Interviewer: The binder covers a helical surface, rich in lysine and arginine around a hydrophobic patch, on a GAF domain-containing protein from Comamonadaceae.

The target sequence is: MRNVLHDLRKNLNMDVIFFSEIRDGKRMFKHVDTKPGCEVIATGGGSRLEESFCQCVLEGRLPQLVHDAAQHIKRAQLPPTPFPVGAHLSAPIVLTNGQVYGTLCCFSMTADPSLTEKDLKKLECVARVAARRIDDRLSKEREATIAQWQLQPIEEDAAKNWGSKLRRT

The starting design, a 63-residue minibinder, is: SSELSRIMASISRRILRRIAEEEGNGEAEDILDLFKYENDDNDDDYEFLFRLFAHFMRSYLSQ

A model of the two together, with the target as the first chain:
């Protein structure tokens, strides 16, 4: 996934691209790719203010494609940032059950009027690829947990329980 | 090199179509949808599409 983010950031000619997870009402940066000299957020931590821009998109206060965030400050009630944000792209990572797992976001410190809907569709495609891989991972983890539970020895009333019989075969 | 990029993107699109149609692979379908814009794209977009295809194939062939 990191190589895909790097290739997309370079193709879009953007300063930062990142993938975040929303869990328990919090956002965690899972993967970050940054143009040299633009390391303003990092994996495992990052800017809460960039999280707020992606939250604005999820809430419908900011469009997914923004050529210049300065044109949206009042309308979207954008928080102040310790670094300039100009161009911004965002796509939700939506799982098959309809849950928003997180967001794929991309930004530059300067405006970029050359961004097009095609550029957004590239970001959306990568977000869908990520969503499918997350779905697959969660499904495999669930299957492995169930199989492990069925094979574990069960003390006491194990003879009254279907699970313990697997170990005796 | 732009001609090579266009050729590699065209080959990638044909392979993705076969995988999507023959196996019902949703990830291949999503990537294939992006290839429908290749006639409007510049050389950098063809290179990105081929790199995306390569990332997909690496994962697909390791299954």
């Amino acid at each position: 996934m990191r190589n895909v983010l790097h290739d997309l950031r370079k193709n879009l000619n953007m300063d930062v691209i990142f993938f975040s997870e929303i869990r328990d009402g919090k956002r965690m940066f899972k993967h970050v790719d940054t143009k040299p000299g633009c390391e303003v957020i990092a994996t495992g931590g990052g800017s809460r203010l960039e999280e707020s821009f992606c939250q604005c998109v999820l809430e419908g206060r900011l469009p997914q494609l923004v050529h210049d965030a300065a044109q949206h400050i009042k309308r979207a009630q954008l928080p102040p940032t310790p670094f300039p944000v100009g161009a911004h792209l965002s796509a939700p990572i939506v799982l098959t059950n309809g849950q928003v797992y997180g967001t794929l976001c991309c930004f530059s410190m300067t405006a970029d009027p050359s961004l097009t809907e095609k550029d957004l569709k590239k970001l959306e495609c990568v977000a869908r690829v990520a969503a499918r891989r997350i779905d697959d991972r969660l499904s495999k983890e669930r299957e492995a947990t169930i199989a492990q539970w069925q094979l574990q020895p069960i003390e006491e009333d194990a003879a009254k329980n279907w699970g313990s019989k697997l170990r005796r075969t | 090199s732009s001609e090579l990029s266009r050729i590699m993107a065209s080959i990638s699109r044909r392979i993705l179509r076969r995988i999507a149609e023959e196996e019902g692979n949703g990830e291949a379908e999503d990537i294939l949808d992006l290839f429908k814009y290749e006639n409007d794209d510049n050389d950098d977009d063809y290179e990105f599409l081929f790199r995306l295809f390569a990332h997909f194939m690496r994962s697909y062939l390791s299954q």

How do they meet?

Designer: The binder's second helix lies along target residues K118 to R133, while its third mainly covers N3 to N11 and reaches K122. Every structure and outcome here is computed from models of the complex, not measured. Each candidate makes a replacement in the incumbent, the best design so far, and is judged against it.

Interviewer: True or false: I31L would boost the binder's affinity.

Designer: False; predicted affinity goes down, so I31 stays. On the second helix, either side chain only grazes the target's C125 and V129, and the contacts don't explain the drop.

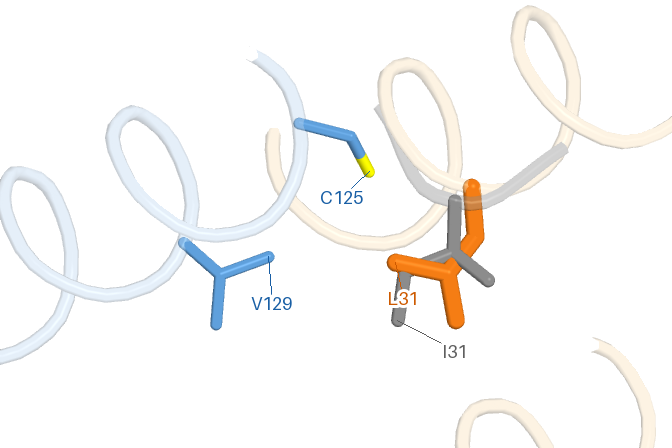
I31L beside target C125 and V129, with the old side chain gray, the new one orange and target residues blue. In every panel, a dashed line is a polar contact in that particular model; the text goes by what most predictions agree on, which may be fewer bonds.

Interviewer: Characterise the binding outcome of S2I.

Designer: Improved predicted binding, making this candidate the incumbent. Neither serine nor isoleucine at this first-helix position keeps in contact with the target, so the interface offers no direct explanation.

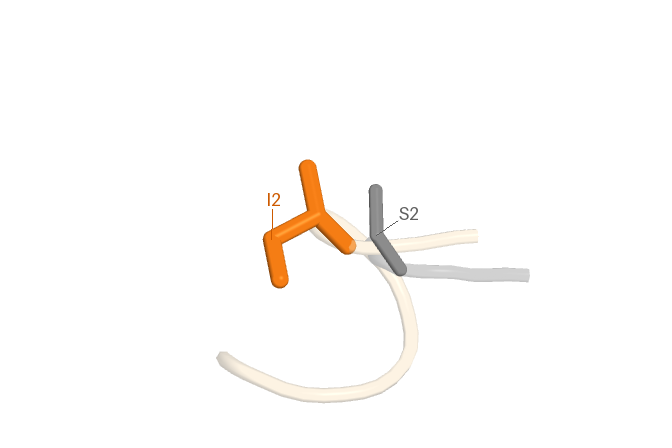
S2I, with the old binder laid onto the new pose and no target residue near enough to draw.

Interviewer: Does F48V reduce how well the binder holds on?

Designer: Yes, the predicted hold is greatly reduced. From the third helix, F48 rests against the target's D7, L8, N11 and K122. With valine, no reliable binding arrangement emerges, perhaps because it is too short to fill the ring's place.

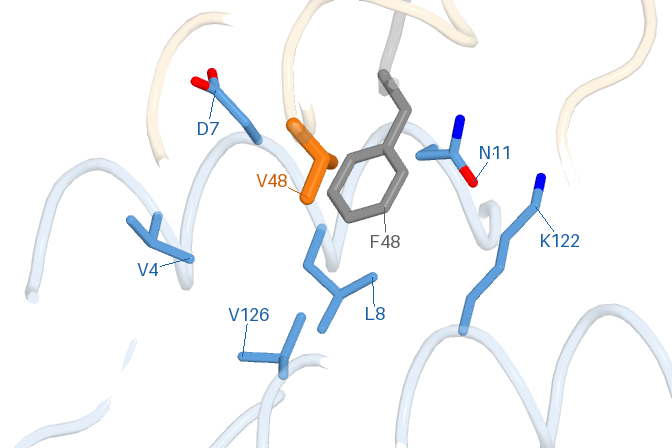
F48V with target V4, D7, L8, N11, K122 and V126.

Interviewer: Hypothetically, would Y37E make binding worse or better?

Designer: Neither, by prediction, so Y37 remains. This second-helix tyrosine lies against the target's K118 and K121. Glutamate keeps only K121, adding a salt bridge to it, while the binder's L34 loses touch with that lysine. The charge pairing may roughly repay the lost packing.

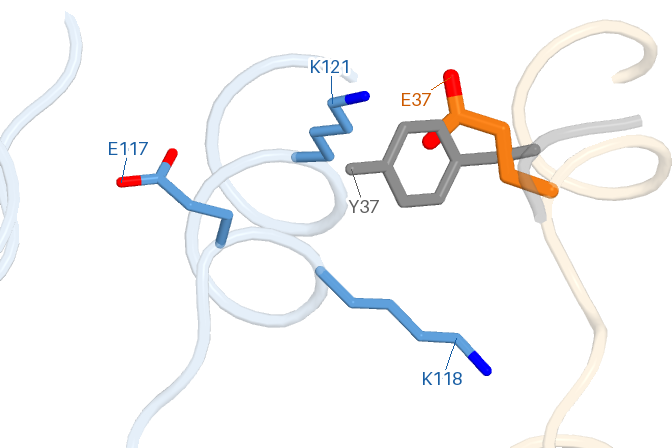
Y37E with target E117, K118 and K121.

Interviewer: Can you tell me whether L34F improves or worsens binding?

Designer: It sharply worsens predicted binding. L34, on the second helix, nestles among the target's K121, K122 and C125, where the lysines' hydrocarbon stems can offer a greasy surface. The phenylalanine candidate cannot be placed with confidence, which suggests that shape matters here as well as hydrophobicity.

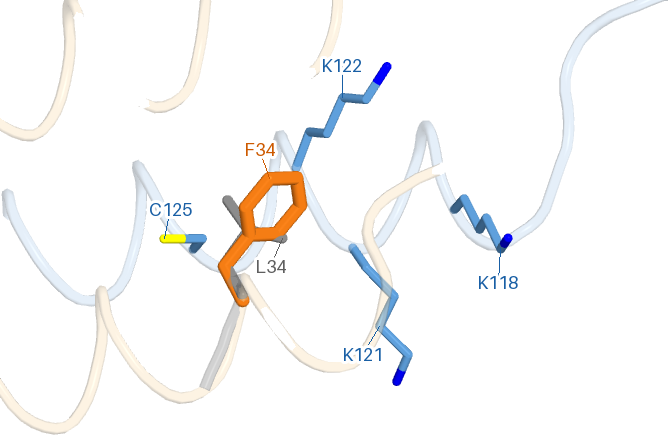
L34F with target K118, K121, K122 and C125.

Interviewer: True or false: F56Q would raise affinity.

Designer: False; computed affinity falls steeply. F56, on the third helix, only brushes the target's R133, yet glutamine leaves the complex uncertain. So light a contact doesn't explain that; the ring may instead support the binder's own fold.

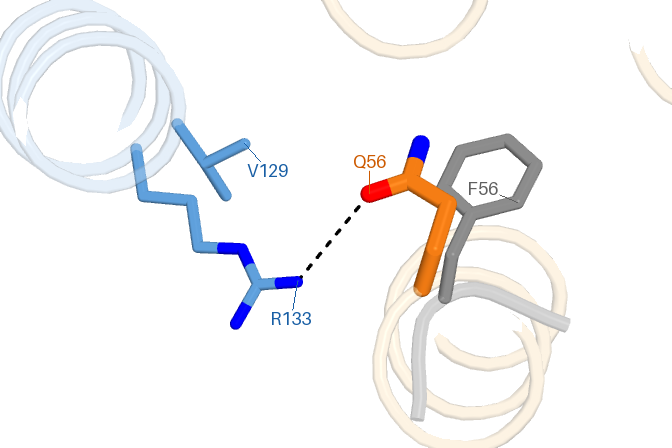
F56Q with target V129 and R133.

Interviewer: How would you characterise the outcome of F48N?

Designer: Severely impaired binding in the prediction. The ring's contacts with target D7, L8, N11 and K122 give way to no dependable fit. A small polar amide is probably a poor substitute for a broad nonpolar face.

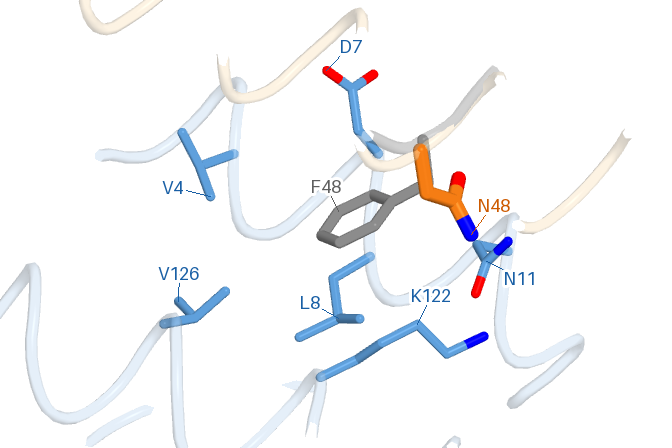
F48N laid onto the earlier design's pose, with target V4, D7, L8, N11, K122 and V126.

Interviewer: Does E27D loosen the binder's hold?

Designer: No, the modelled hold is about the same, and E27 is kept. Both acids lean on the target's V129 from the second helix, but the salt bridge moves from R133 to R132. The neighbouring arginines seem to offer a partner for either length.

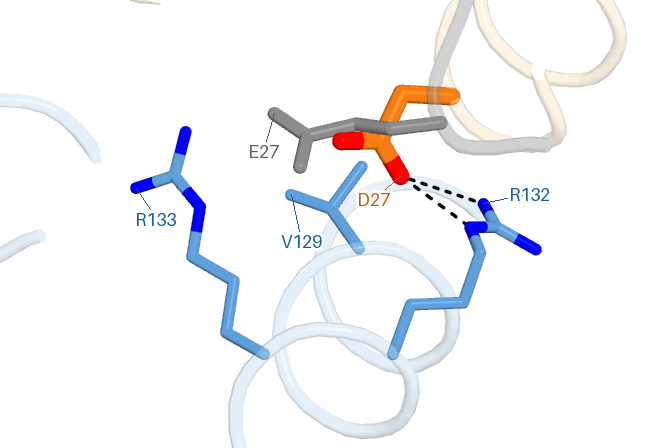
E27D with target V129, R132 and R133.

Interviewer: Would D30N make this a worse binder or a better one?

Designer: Worse, as predicted. D30, on the second helix, forms salt bridges with the target's R128 and R132. Asparagine trades these for hydrogen bonds to R128 and the backbone of C125, lying against both. Elsewhere, binder G26, E27 and H55 lose contacts with target R132, V129 and N3 respectively. The amide's new bonds may pull the binder into a poorer seat.

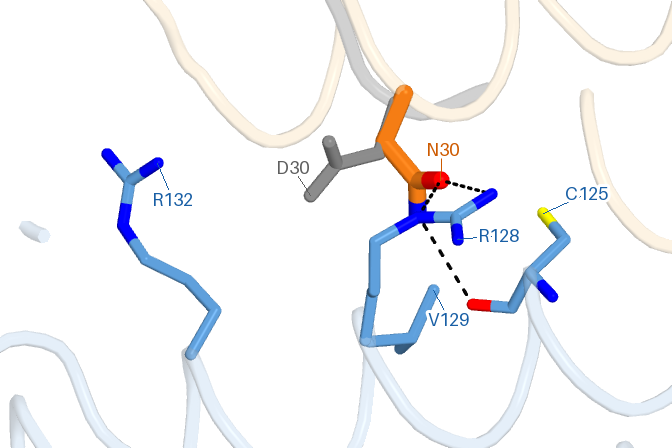
D30N with target C125, R128, V129 and R132.

Interviewer: Does F48S improve or worsen binding?

Designer: It is expected to worsen it greatly. No credible complex forms in the model, where phenylalanine spans target D7, L8, N11 and K122. Like valine and asparagine, serine presumably leaves too much of that space empty.

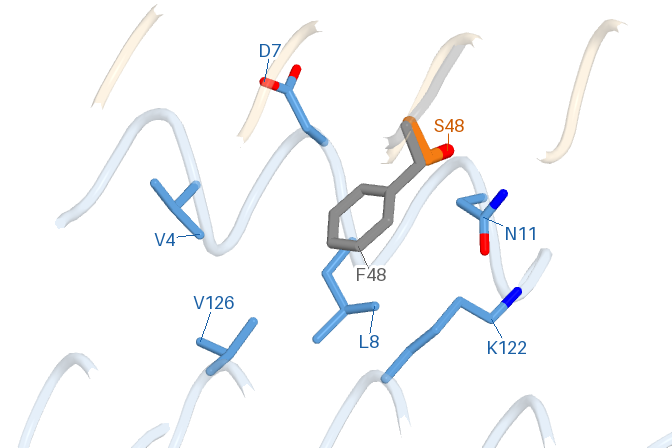
F48S laid onto the earlier design's pose, with target V4, D7, L8, N11, K122 and V126.

Interviewer: True or false: F48W would increase affinity.

Designer: False; predicted affinity goes down, though less than with the small replacements. Tryptophan keeps phenylalanine's partners and also reaches the target's V126. Meanwhile, the binder's H55 gives up its contact with target N3 and its hydrogen bond to D7, bonding to R133 instead. A large aromatic seems to suit the site, but this one may crowd it.

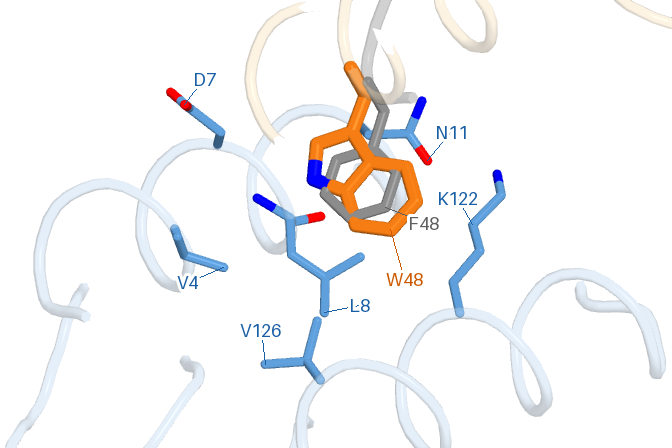
F48W with target V4, D7, L8, N11, K122 and V126.

Interviewer: Characterise the outcome of R51K.

Designer: Essentially unchanged predicted binding, so R51 stays. Both positive side chains reach from the third helix to the target's D7. Lysine adds a salt bridge there without evident benefit, possibly because water competes for such pairs.

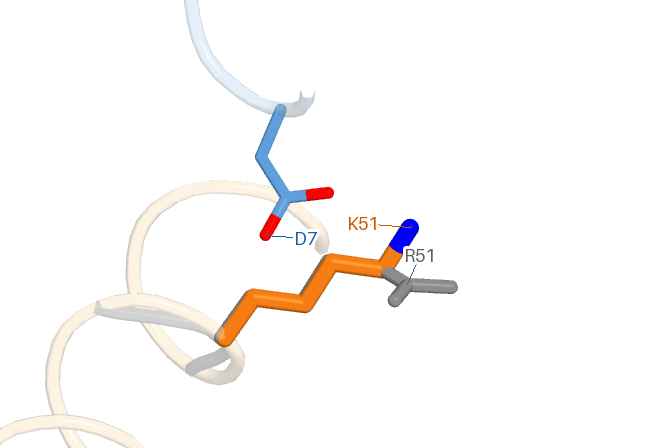
R51K with target D7.

Interviewer: Does L34R weaken the hold on the target?

Designer: Yes, the computed hold is far weaker. Leucine's fit against target K121, K122 and C125 is replaced by no trustworthy placement. Arginine would bring extra length and a positive charge between lysines, and either could hurt.

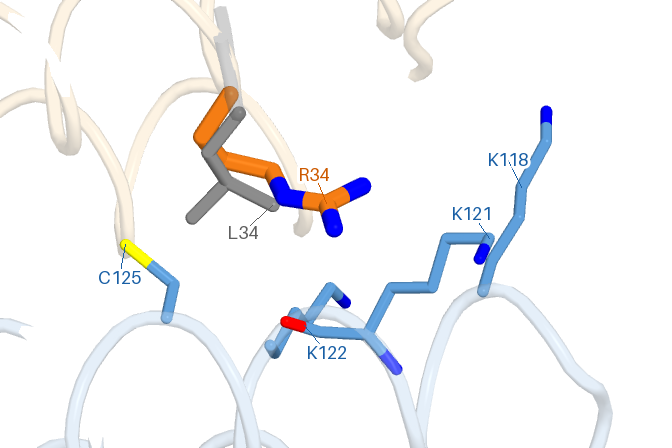
L34R with target K118, K121, K122 and C125.

Interviewer: Hypothetically, is the binder better or worse with L34I?

Designer: Far worse, the model predicts. Isoleucine retains target C125 but loses K121 and K122. Binder D33 gains a salt bridge to target R128, and Y37 reaches C125. However, binder D30 and F48 lose their packing against R128 and K122 respectively, and D45 loses a salt bridge to K118. Merely moving the side chain's branch appears to unsettle both contacting helices.

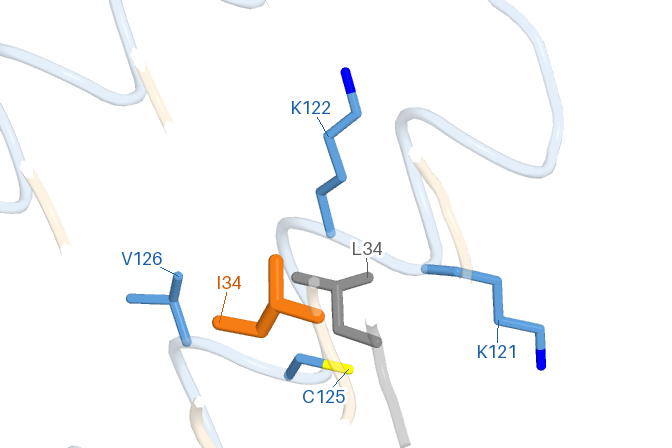
L34I with target K121, K122, C125 and V126.

Interviewer: Can you tell me whether D45Y helps or harms binding?

Designer: It harms predicted binding. In the incumbent, this third-helix aspartate hydrogen-bonds to the target's N11 and pairs with K118 and K122. Tyrosine simply rests against K122. Binder Y37 gains a backbone hydrogen bond to K118, apparently too little to replace an acid between lysines.

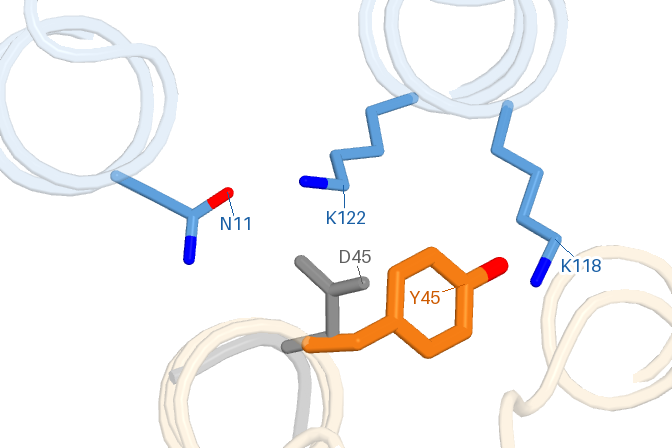
D45Y with target N11, K118 and K122.

Interviewer: True or false: H55N would boost affinity.

Designer: True, predicted affinity goes up, and H55N joins S2I in the incumbent. On the third helix, histidine touches target N3 and V4 and hydrogen-bonds to D7. Asparagine keeps V4 and bonds to R133 instead. Binder E27 also settles against R133, and binder D40 pairs with K118. The compact amide may allow a closer fit; the R133 bond alone is no guarantee, since the F48W candidate has one too.

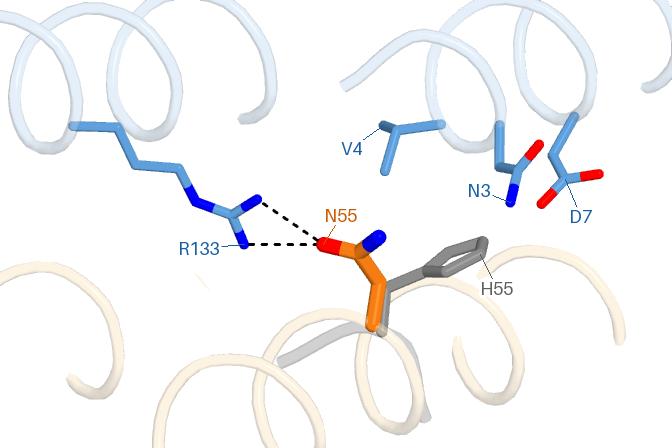
H55N with target N3, V4, D7 and R133.

Interviewer: Characterise the binding outcome of I31V.

Designer: About unchanged in the prediction, so I31 is retained. Isoleucine now sits against the target's V129, whereas the shorter valine only skims it and C125. A salt bridge from binder E38 to target K118 also goes. Neither contact seems decisive.

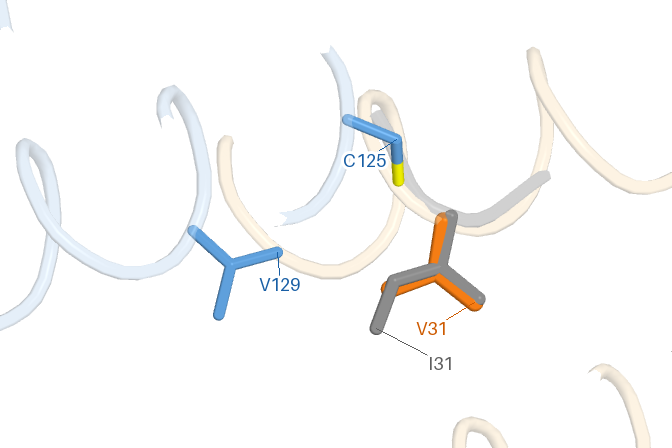
I31V with target C125 and V129.

Interviewer: Does L34E reduce the binder's hold?

Designer: Yes, the expected hold is much reduced. Glutamate yields no convincing complex, although leucine's target partners K121 and K122 are positive. With both charges faring badly, the spot beside C125 probably needs a well-shaped nonpolar group.

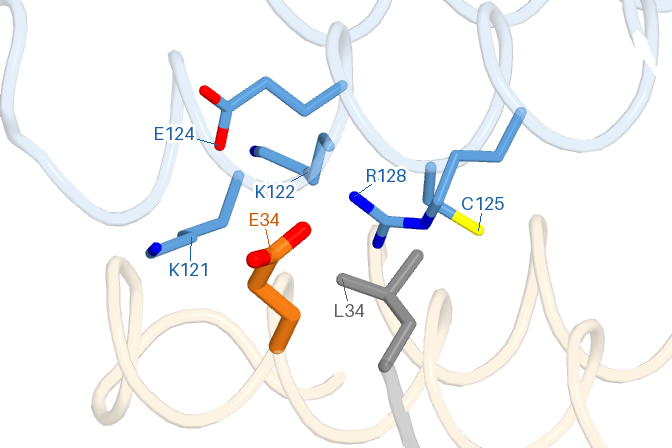
L34E laid onto the earlier design's pose, with target K121, K122, E124, C125 and R128.

Interviewer: Would D30A make binding worse or better?

Designer: Better, by prediction, and this candidate becomes the incumbent. Alanine still touches the target's R128 but gives up contact with R132 and the salt bridges to both. Binder G26 loses its backbone hydrogen bond to R132, while binder D33 takes up a salt bridge with R128. Alanine favors helices and may free that arginine for D33. Since it is also neutral, lost charge alone cannot explain D30N.

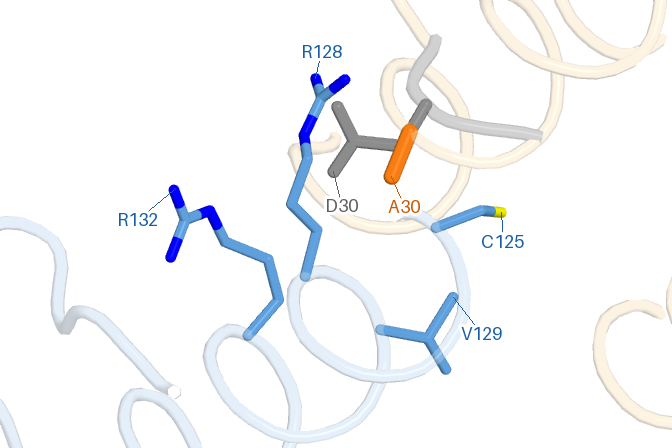
D30A with target C125, R128, V129 and R132.

Interviewer: Which design comes out best overall?

Designer: The one carrying S2I, D30A and H55N. It is predicted to bind far better than the starting design, and its interface is modelled with confidence.

Its sequence is: SIELSRIMASISRRILRRIAEEEGNGEAEAILDLFKYENDDNDDDYEFLFRLFANFMRSYLSQ

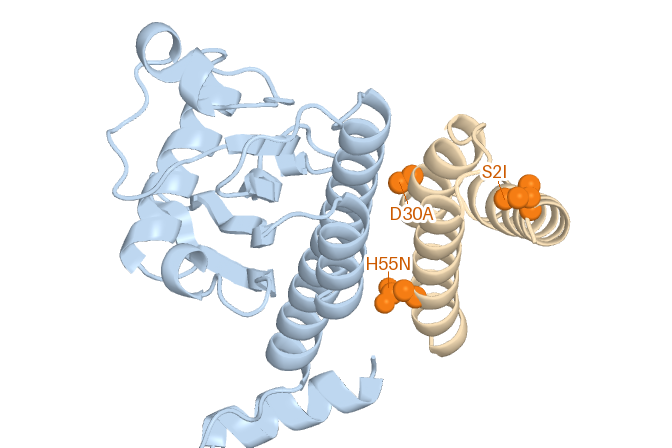
The whole final complex, with the target pale blue, the binder pale orange and the side chains changed by S2I, D30A and H55N as orange spheres.

Interviewer: What does this target want from a binder?

Designer: The predictions favor closely fitted hydrophobic anchors: leucine at binder position 34, against target K121, K122 and C125, and phenylalanine at 48, against target D7, L8, N11 and K122. Every replacement tried at either does worse, even the close relatives.

Around those anchors, they favor acids facing the target's positive residues, with binder D45 meeting K118 and K122, E27 meeting R133, and D33 meeting R128. More salt bridges are not automatically better, since small, neutral alanine does best of the residues tried at 30. Asparagine is preferred to histidine at 55, between target V4 and R133. Isoleucine at 2 and phenylalanine at 56 are also favored, though they have little or no contact with the target.

The binder tolerates E27D, I31V, Y37E and R51K individually. The predictions advise against shrinking or enlarging F48, charging or reshaping L34, swapping D45 for tyrosine, and placing asparagine at 30, leucine at 31 or glutamine at 56.